The target is a MazF family protein from a Limosilactobacillus toxin-antitoxin system.

Its sequence is: MRTNQIYTAYVSWGLDGKRRPVLIVEDKNKNVFCYRITSKYKNKSERIKKNYFPLMDWKIEGLDKQSYIDVGDIIKLSKEHVSFRLVGELSIRDIEALVEFIRNRYEI

The starting design, a 70-residue minibinder, is: MAKKLTKKEKILKNHLTFIAMGMYYLKLNGGSKKEIVEIHDFAKELFKEYPDKDITFDEVYKEYKKKKAQ

Predicted structure:
């Protein structure tokens, strides 16, 4: 897995499981560090929305609707316990905009 | 088949990894945003010199610490 690639991550709990799109930030040994991607924006608080980067090119990036990268938190997923399926990768302009979004969000 | 990345695109990818993992590092360990900015400025030359290498935050941090100790 490579930085800027989008995968679905499947995490199961007993009889249930959830498949969620994630952006790969770093693939490191037994773990992958990711940002969560969500299409659920409207009902979030303004504080949460400050962390949501709106993808410009979500369709060619392999997503089926307007989606957002949640830069508020990185999740650490185990390659042994999580199933990953490649969906696509970020466009160049989305990488540029995302880097600038993170820089501005955290004043760095 | 994926599109071949230019040098600029590879550098941008390294910037994304570094910025994201730098903020993760601060969250886990505490520390100064100022130090992350200083390490990022140091890393910019590494990204230009080695655009084909996937440079991790840990590698940059180790090199930064070595240079600062001199």
């Amino acid at each position: 897995m490579r930085t800027n690639q989008i995968y679905t991550a499947y995490v199961s709990w007993g009889l249930d499981g959830k498949r969620r799109p994630v952006l790969i930030v770093e693939d490191k040994n037994k773990n992958v560090f990711c940002y969560r991607i969500t299409s659920k924006y409207k009902n979030k608080s303004e504080r949460i929305k400050k962390n949501y980067f709106p993808l410009m090119d979500w369709k060619i990036e392999g997503l089926d609707k307007q989606s957002y990268i949640d830069v508020g938190d990185i999740i650490k997923l185990s390659k042994e316990h999580v199933s990953f399926r490649l969906v696509g990768e970020l466009s160049i302009r989305d990488i540029e905009a995302l880097v600038e979004f993170i820089r501005n969000r955290y004043e760095i | 088949m994926a599109k071949k990345l230019t040098k600029k695109e590879k550098i941008l990818k390294n910037h994304l990894t570094f910025i994201a993992m730098g903020m993760y590092y601060l969250k886990l360990n505490g520390g100064s945003k100022k130090e992350i900015v200083e390490i990022h400025d140091f890393a910019k030359e590494l990204f230009k010199e080695y655009p084909d290498k996937d440079i991790t935050f840990d590698e940059v941090y180790k090199e930064y610490k070595k240079k600062k100790a001199q």

The site combines a helical stretch of the target, from I92 to N104, with strand residues including V25, E26, F33 and Y35, and loops carrying R2, T3 and D73. The binder lays its first helix across this surface, while its second reaches the target's C-terminal end. All structures and binding outcomes here are computed, not measured.

The first round changes M to K at position 21, in the first helix, where methionine rests against the target's V25, E26 and F33. Predicted binding improves. Lysine keeps only E26 but forms a salt bridge with it, suggesting that charge pairing is worth more here than nonpolar contact. This design becomes the template, the best so far and the base for further edits.

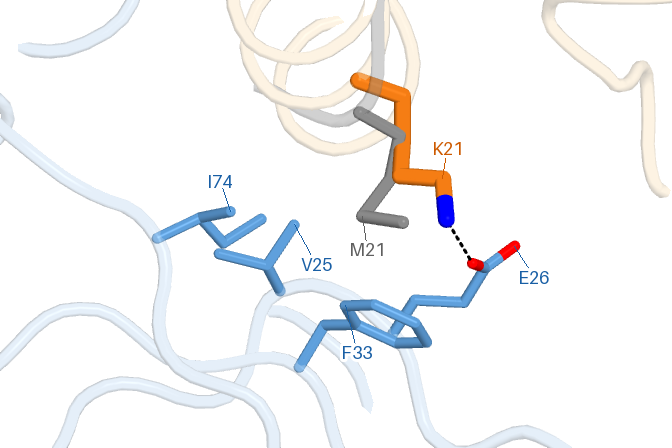
M to K at position 21, with the old side chain gray, the new one orange and target V25, E26, F33 and I74 blue. Only one of the repeated predictions is pictured each time, with dashes for its possible hydrogen bonds; some don't hold up in repeat predictions, and the text doesn't count them.

Next comes T to L at position 17. This first-helix threonine hydrogen-bonds to the target's T3 and V25 backbone, and touches E26. The model returns greatly impaired binding, with no reliable placement of the binder. Leucine is larger and has no hydroxyl, so it probably disrupts a close polar fit.

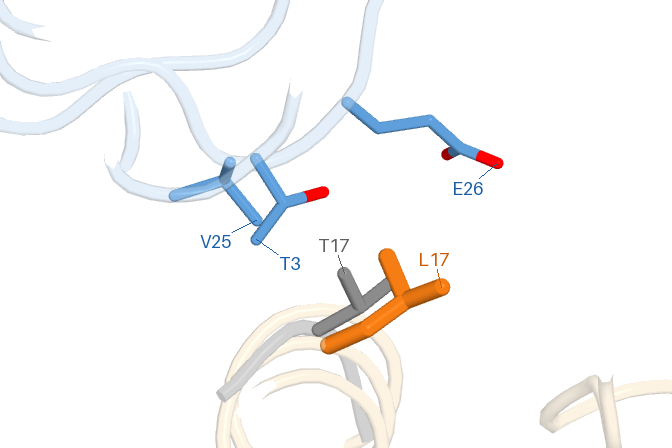
T to L at position 17, with target T3, V25 and E26.

Let's take K to I at position 13, where the first helix touches target T3. It hurts predicted binding. Isoleucine adds target N4, but binder K8 loses its salt bridge to E96 and binder T17 its backbone hydrogen bond. The branched side chain may shift how the helix sits.

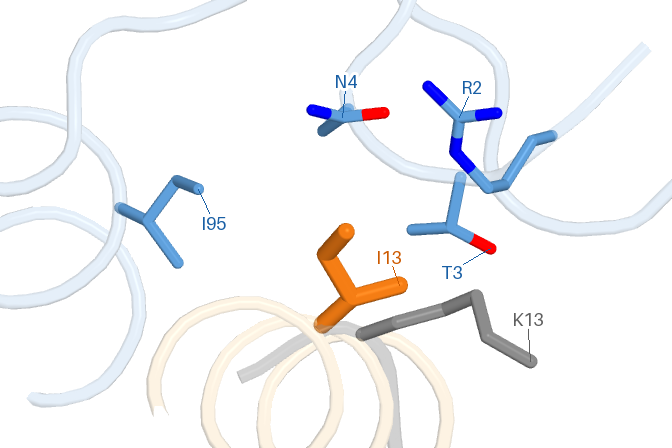
K to I at position 13, with target R2, T3, N4 and I95.

In the binder's N-terminal loop, K to R at position 3 replaces a lysine that only grazes target R2. The prediction places it above the template. Arginine bridges to target E89, which apparently outweighs its closeness to the positive R2. The template now carries both R3 and K21.

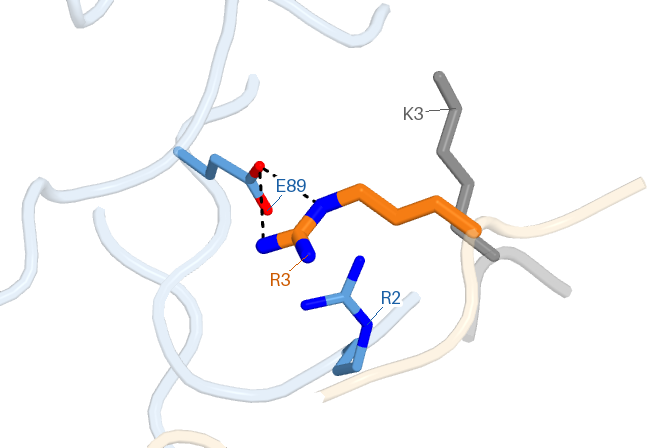
K to R at position 3, with target R2 and E89.

The edit in this round is K to M at position 21, restoring the original residue where lysine pairs with target E26. Modelled binding worsens sharply. Methionine regains target V25 and F33, but the salt bridge goes, as do the bonds from binder H40 and D41 to target R103. The extra packing again seems poor compensation.

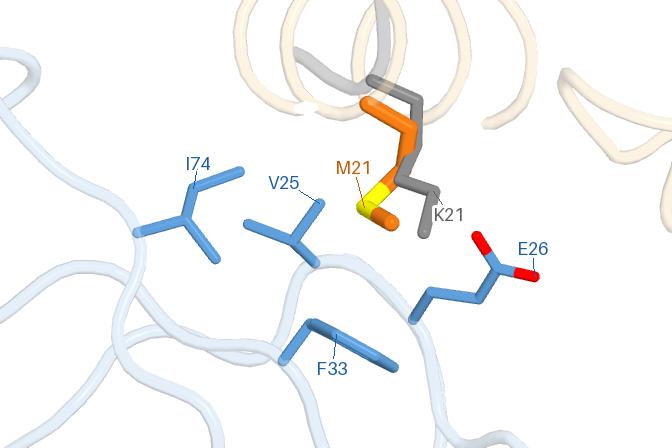
K to M at position 21, with target V25, E26, F33 and I74.

For H to E at position 15, where the first helix leans on target V99, the model gives much weaker binding. Glutamate still touches V99, though binder H40 loses its hydrogen bond to target R103. A negative charge may be costly against this nonpolar patch.

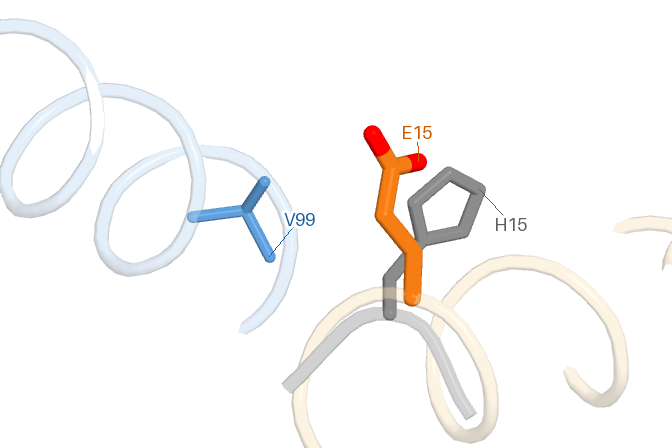
H to E at position 15, with target V99.

Consider K to I at position 13 on the current template, where lysine touches both target R2 and T3. It badly hurts predicted binding. Isoleucine trades R2 for N4, and binder K8 and T17 lose the same bonds as before, supporting the idea of a shifted helix.

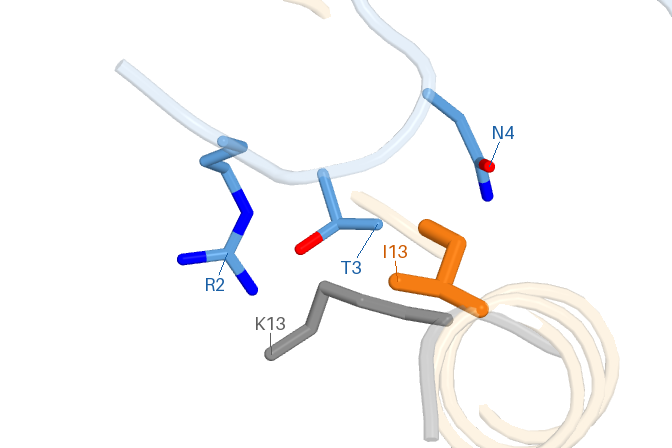
K to I at position 13, with target R2, T3 and N4.

A to G at position 20 removes a first-helix methyl group that sits against target V25 and Y35. The prediction puts it far below the template. Glycine hardly reaches either residue, probably leaving a gap while also making the helix less stable.

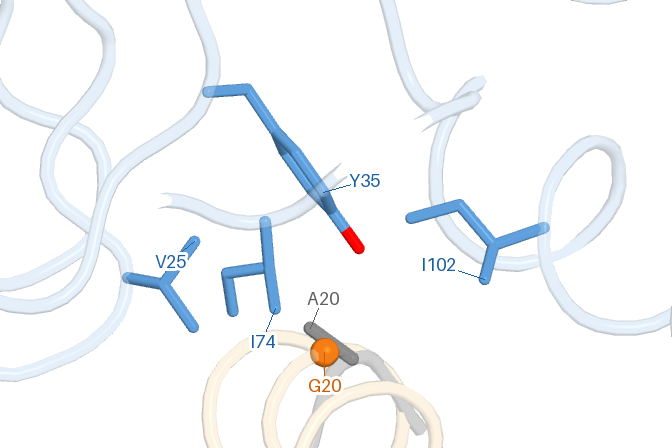
A to G at position 20, with target V25, Y35, I74 and I102.

One turn along is M to I at position 23, where methionine contacts target I102, R103 and R105. Computed binding worsens greatly. Isoleucine meets target Y106 and I108 instead, and the second helix loses its bonds to R103. Methionine's flexible reach may help arrange the target's tail.

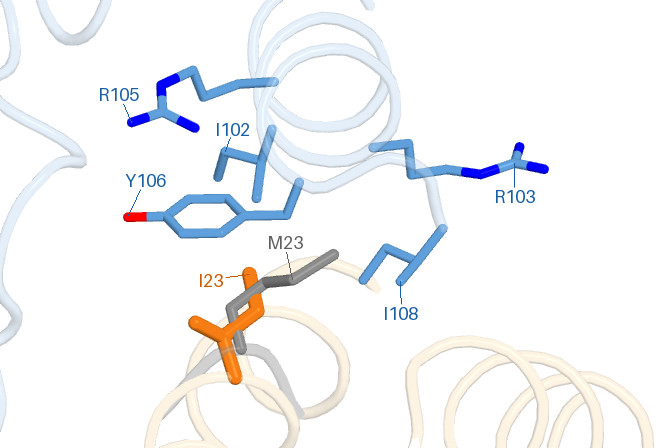
M to I at position 23, with target I102, R103, R105, Y106 and I108.

L to K at position 5 replaces a loop leucine lying against target R2. The model reports severely impaired binding. Lysine forms a salt bridge to target E89 but brings positive charge close to R2. With binder R3 already there, another cation is plausibly one too many.

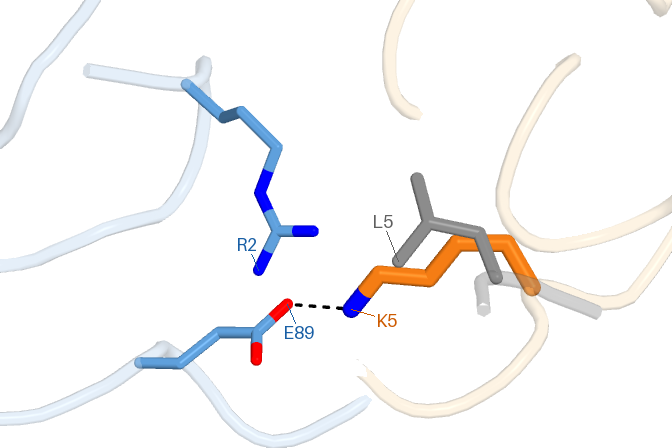
L to K at position 5, with target R2 and E89.

Let's turn to K to Y at position 27, a first-helix lysine paired with target D73. It hurts predicted binding considerably. Tyrosine finds no lasting target contact, so the likely cost is a salt bridge lost with nothing in return.

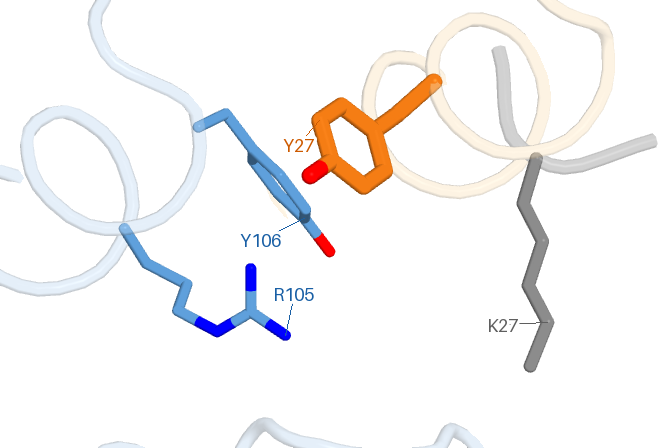
K to Y at position 27, with the old binder laid onto the new pose beside target R105 and Y106.

In the second helix, V to S at position 37 replaces a valine that presses on target R103. Its predicted binding falls well below the template's. Serine touches target I108 instead, and binder H40 and D41 release R103. Valine may hold that arginine in place for its polar partners.

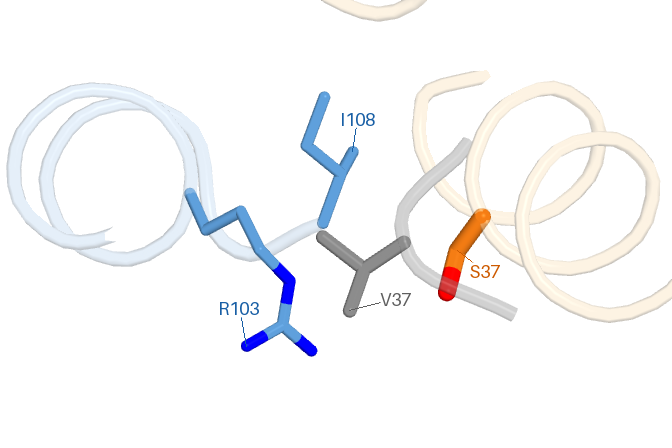
V to S at position 37, with target R103 and I108.

Back in the first helix, I to V at position 19 shortens a side chain touching target I102 and R103. Modelled binding worsens markedly. Valine keeps both and adds V99, so its own contacts don't explain the drop. A subtle repacking might, since binder M23, Y24 and H40 each lose an interaction.

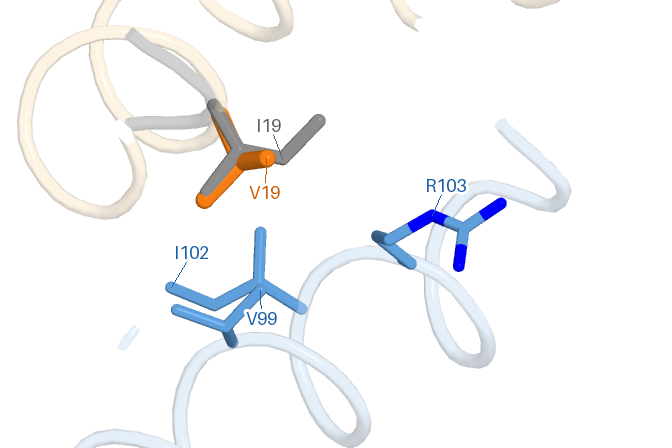
I to V at position 19, with target V99, I102 and R103.

For A to F at position 20, the alanine facing target V25 and Y35, the model gives far poorer binding. No dependable bound arrangement emerges, most likely because the ring cannot fit where a methyl group did.

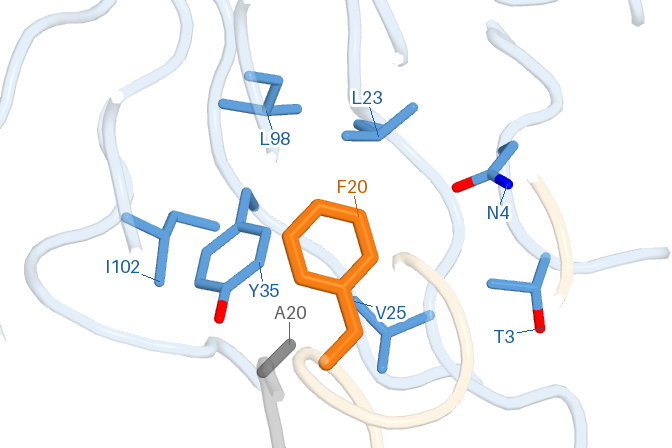
A to F at position 20, with target residues including V25, Y35, L98 and I102.

Now take L to V at position 26, a first-helix leucine that just brushes target E107. It strongly hurts predicted binding. Valine makes no persistent target contact, and the contacts leave so large an effect unexplained. Its lower preference for helices is one possibility.

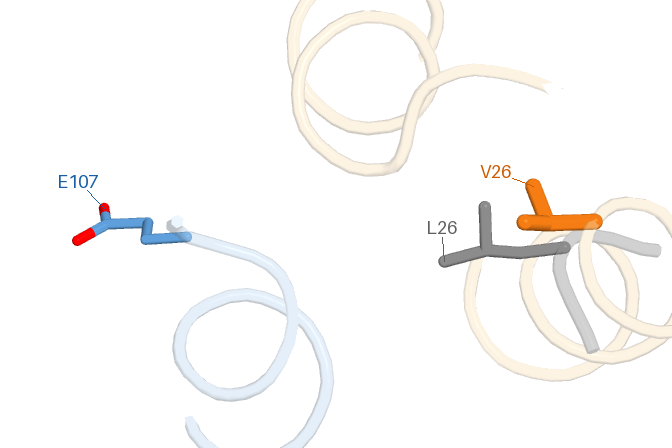
L to V at position 26, with target E107.

K to I at position 21 again replaces the partner of target E26. The prediction ranks it far below the template. Isoleucine reaches target V25, F33 and I74, but the E26 pairing disappears, along with that between binder K27 and target D73. As with methionine, nonpolar contact appears unable to replace the charge.

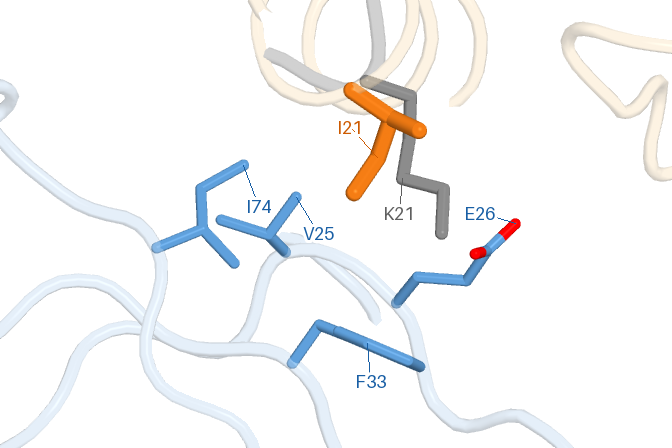
K to I at position 21, with target V25, E26, F33 and I74.

With K to N at position 44, the second helix gives up a positive charge near target R103. Computed binding worsens steeply, and the binder cannot be placed with confidence. The contacts don't explain this, since removing a like charge would ordinarily be expected to help.

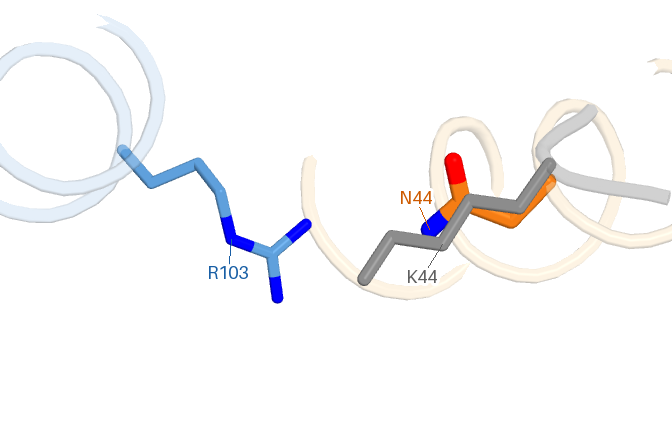
K to N at position 44, with the variant laid onto the earlier design's pose beside target R103.

The best design overall carries M to K at position 21 and K to R at position 3. It is predicted to bind far better than the start, with a confidently modelled interface.

Its sequence is: MARKLTKKEKILKNHLTFIAKGMYYLKLNGGSKKEIVEIHDFAKELFKEYPDKDITFDEVYKEYKKKKAQ

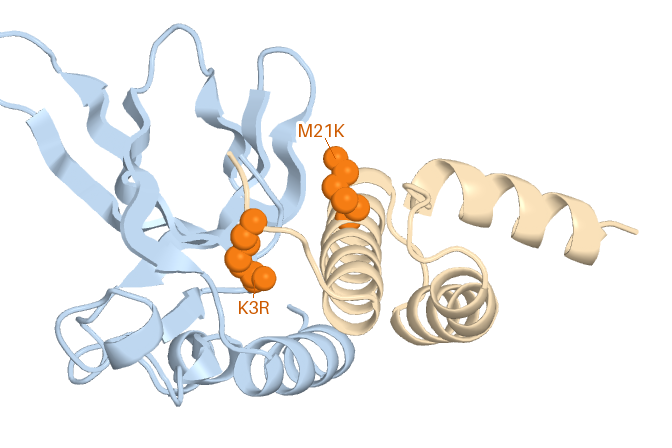
The final complex, with the target pale blue, the binder pale orange and the side chains that differ from the start as orange spheres.

For this target, the predictions favor a closely fitted first helix. Binder L12, L16 and Y24 supply nonpolar contact, though none is tested by an edit. Around them, the preferred side chains are a hydrogen-bonding threonine at 17, isoleucine's full bulk at 19, a small alanine at 20 and a flexible methionine at 23. Positive residues at binder positions 3, 21 and 27 meet the target's E89, E26 and D73, while the second helix surrounds target R103 with V37, H40 and D41.

The predictions disfavor trading the lysines at binder positions 13, 21 and 27 for the hydrophobic or aromatic residues tried, putting glycine or a large ring at 20, and introducing an acid at 15, a cation at 5 or a small polar residue at 37. They also favor keeping binder L26 and K44, even though their contacts alone make them look dispensable.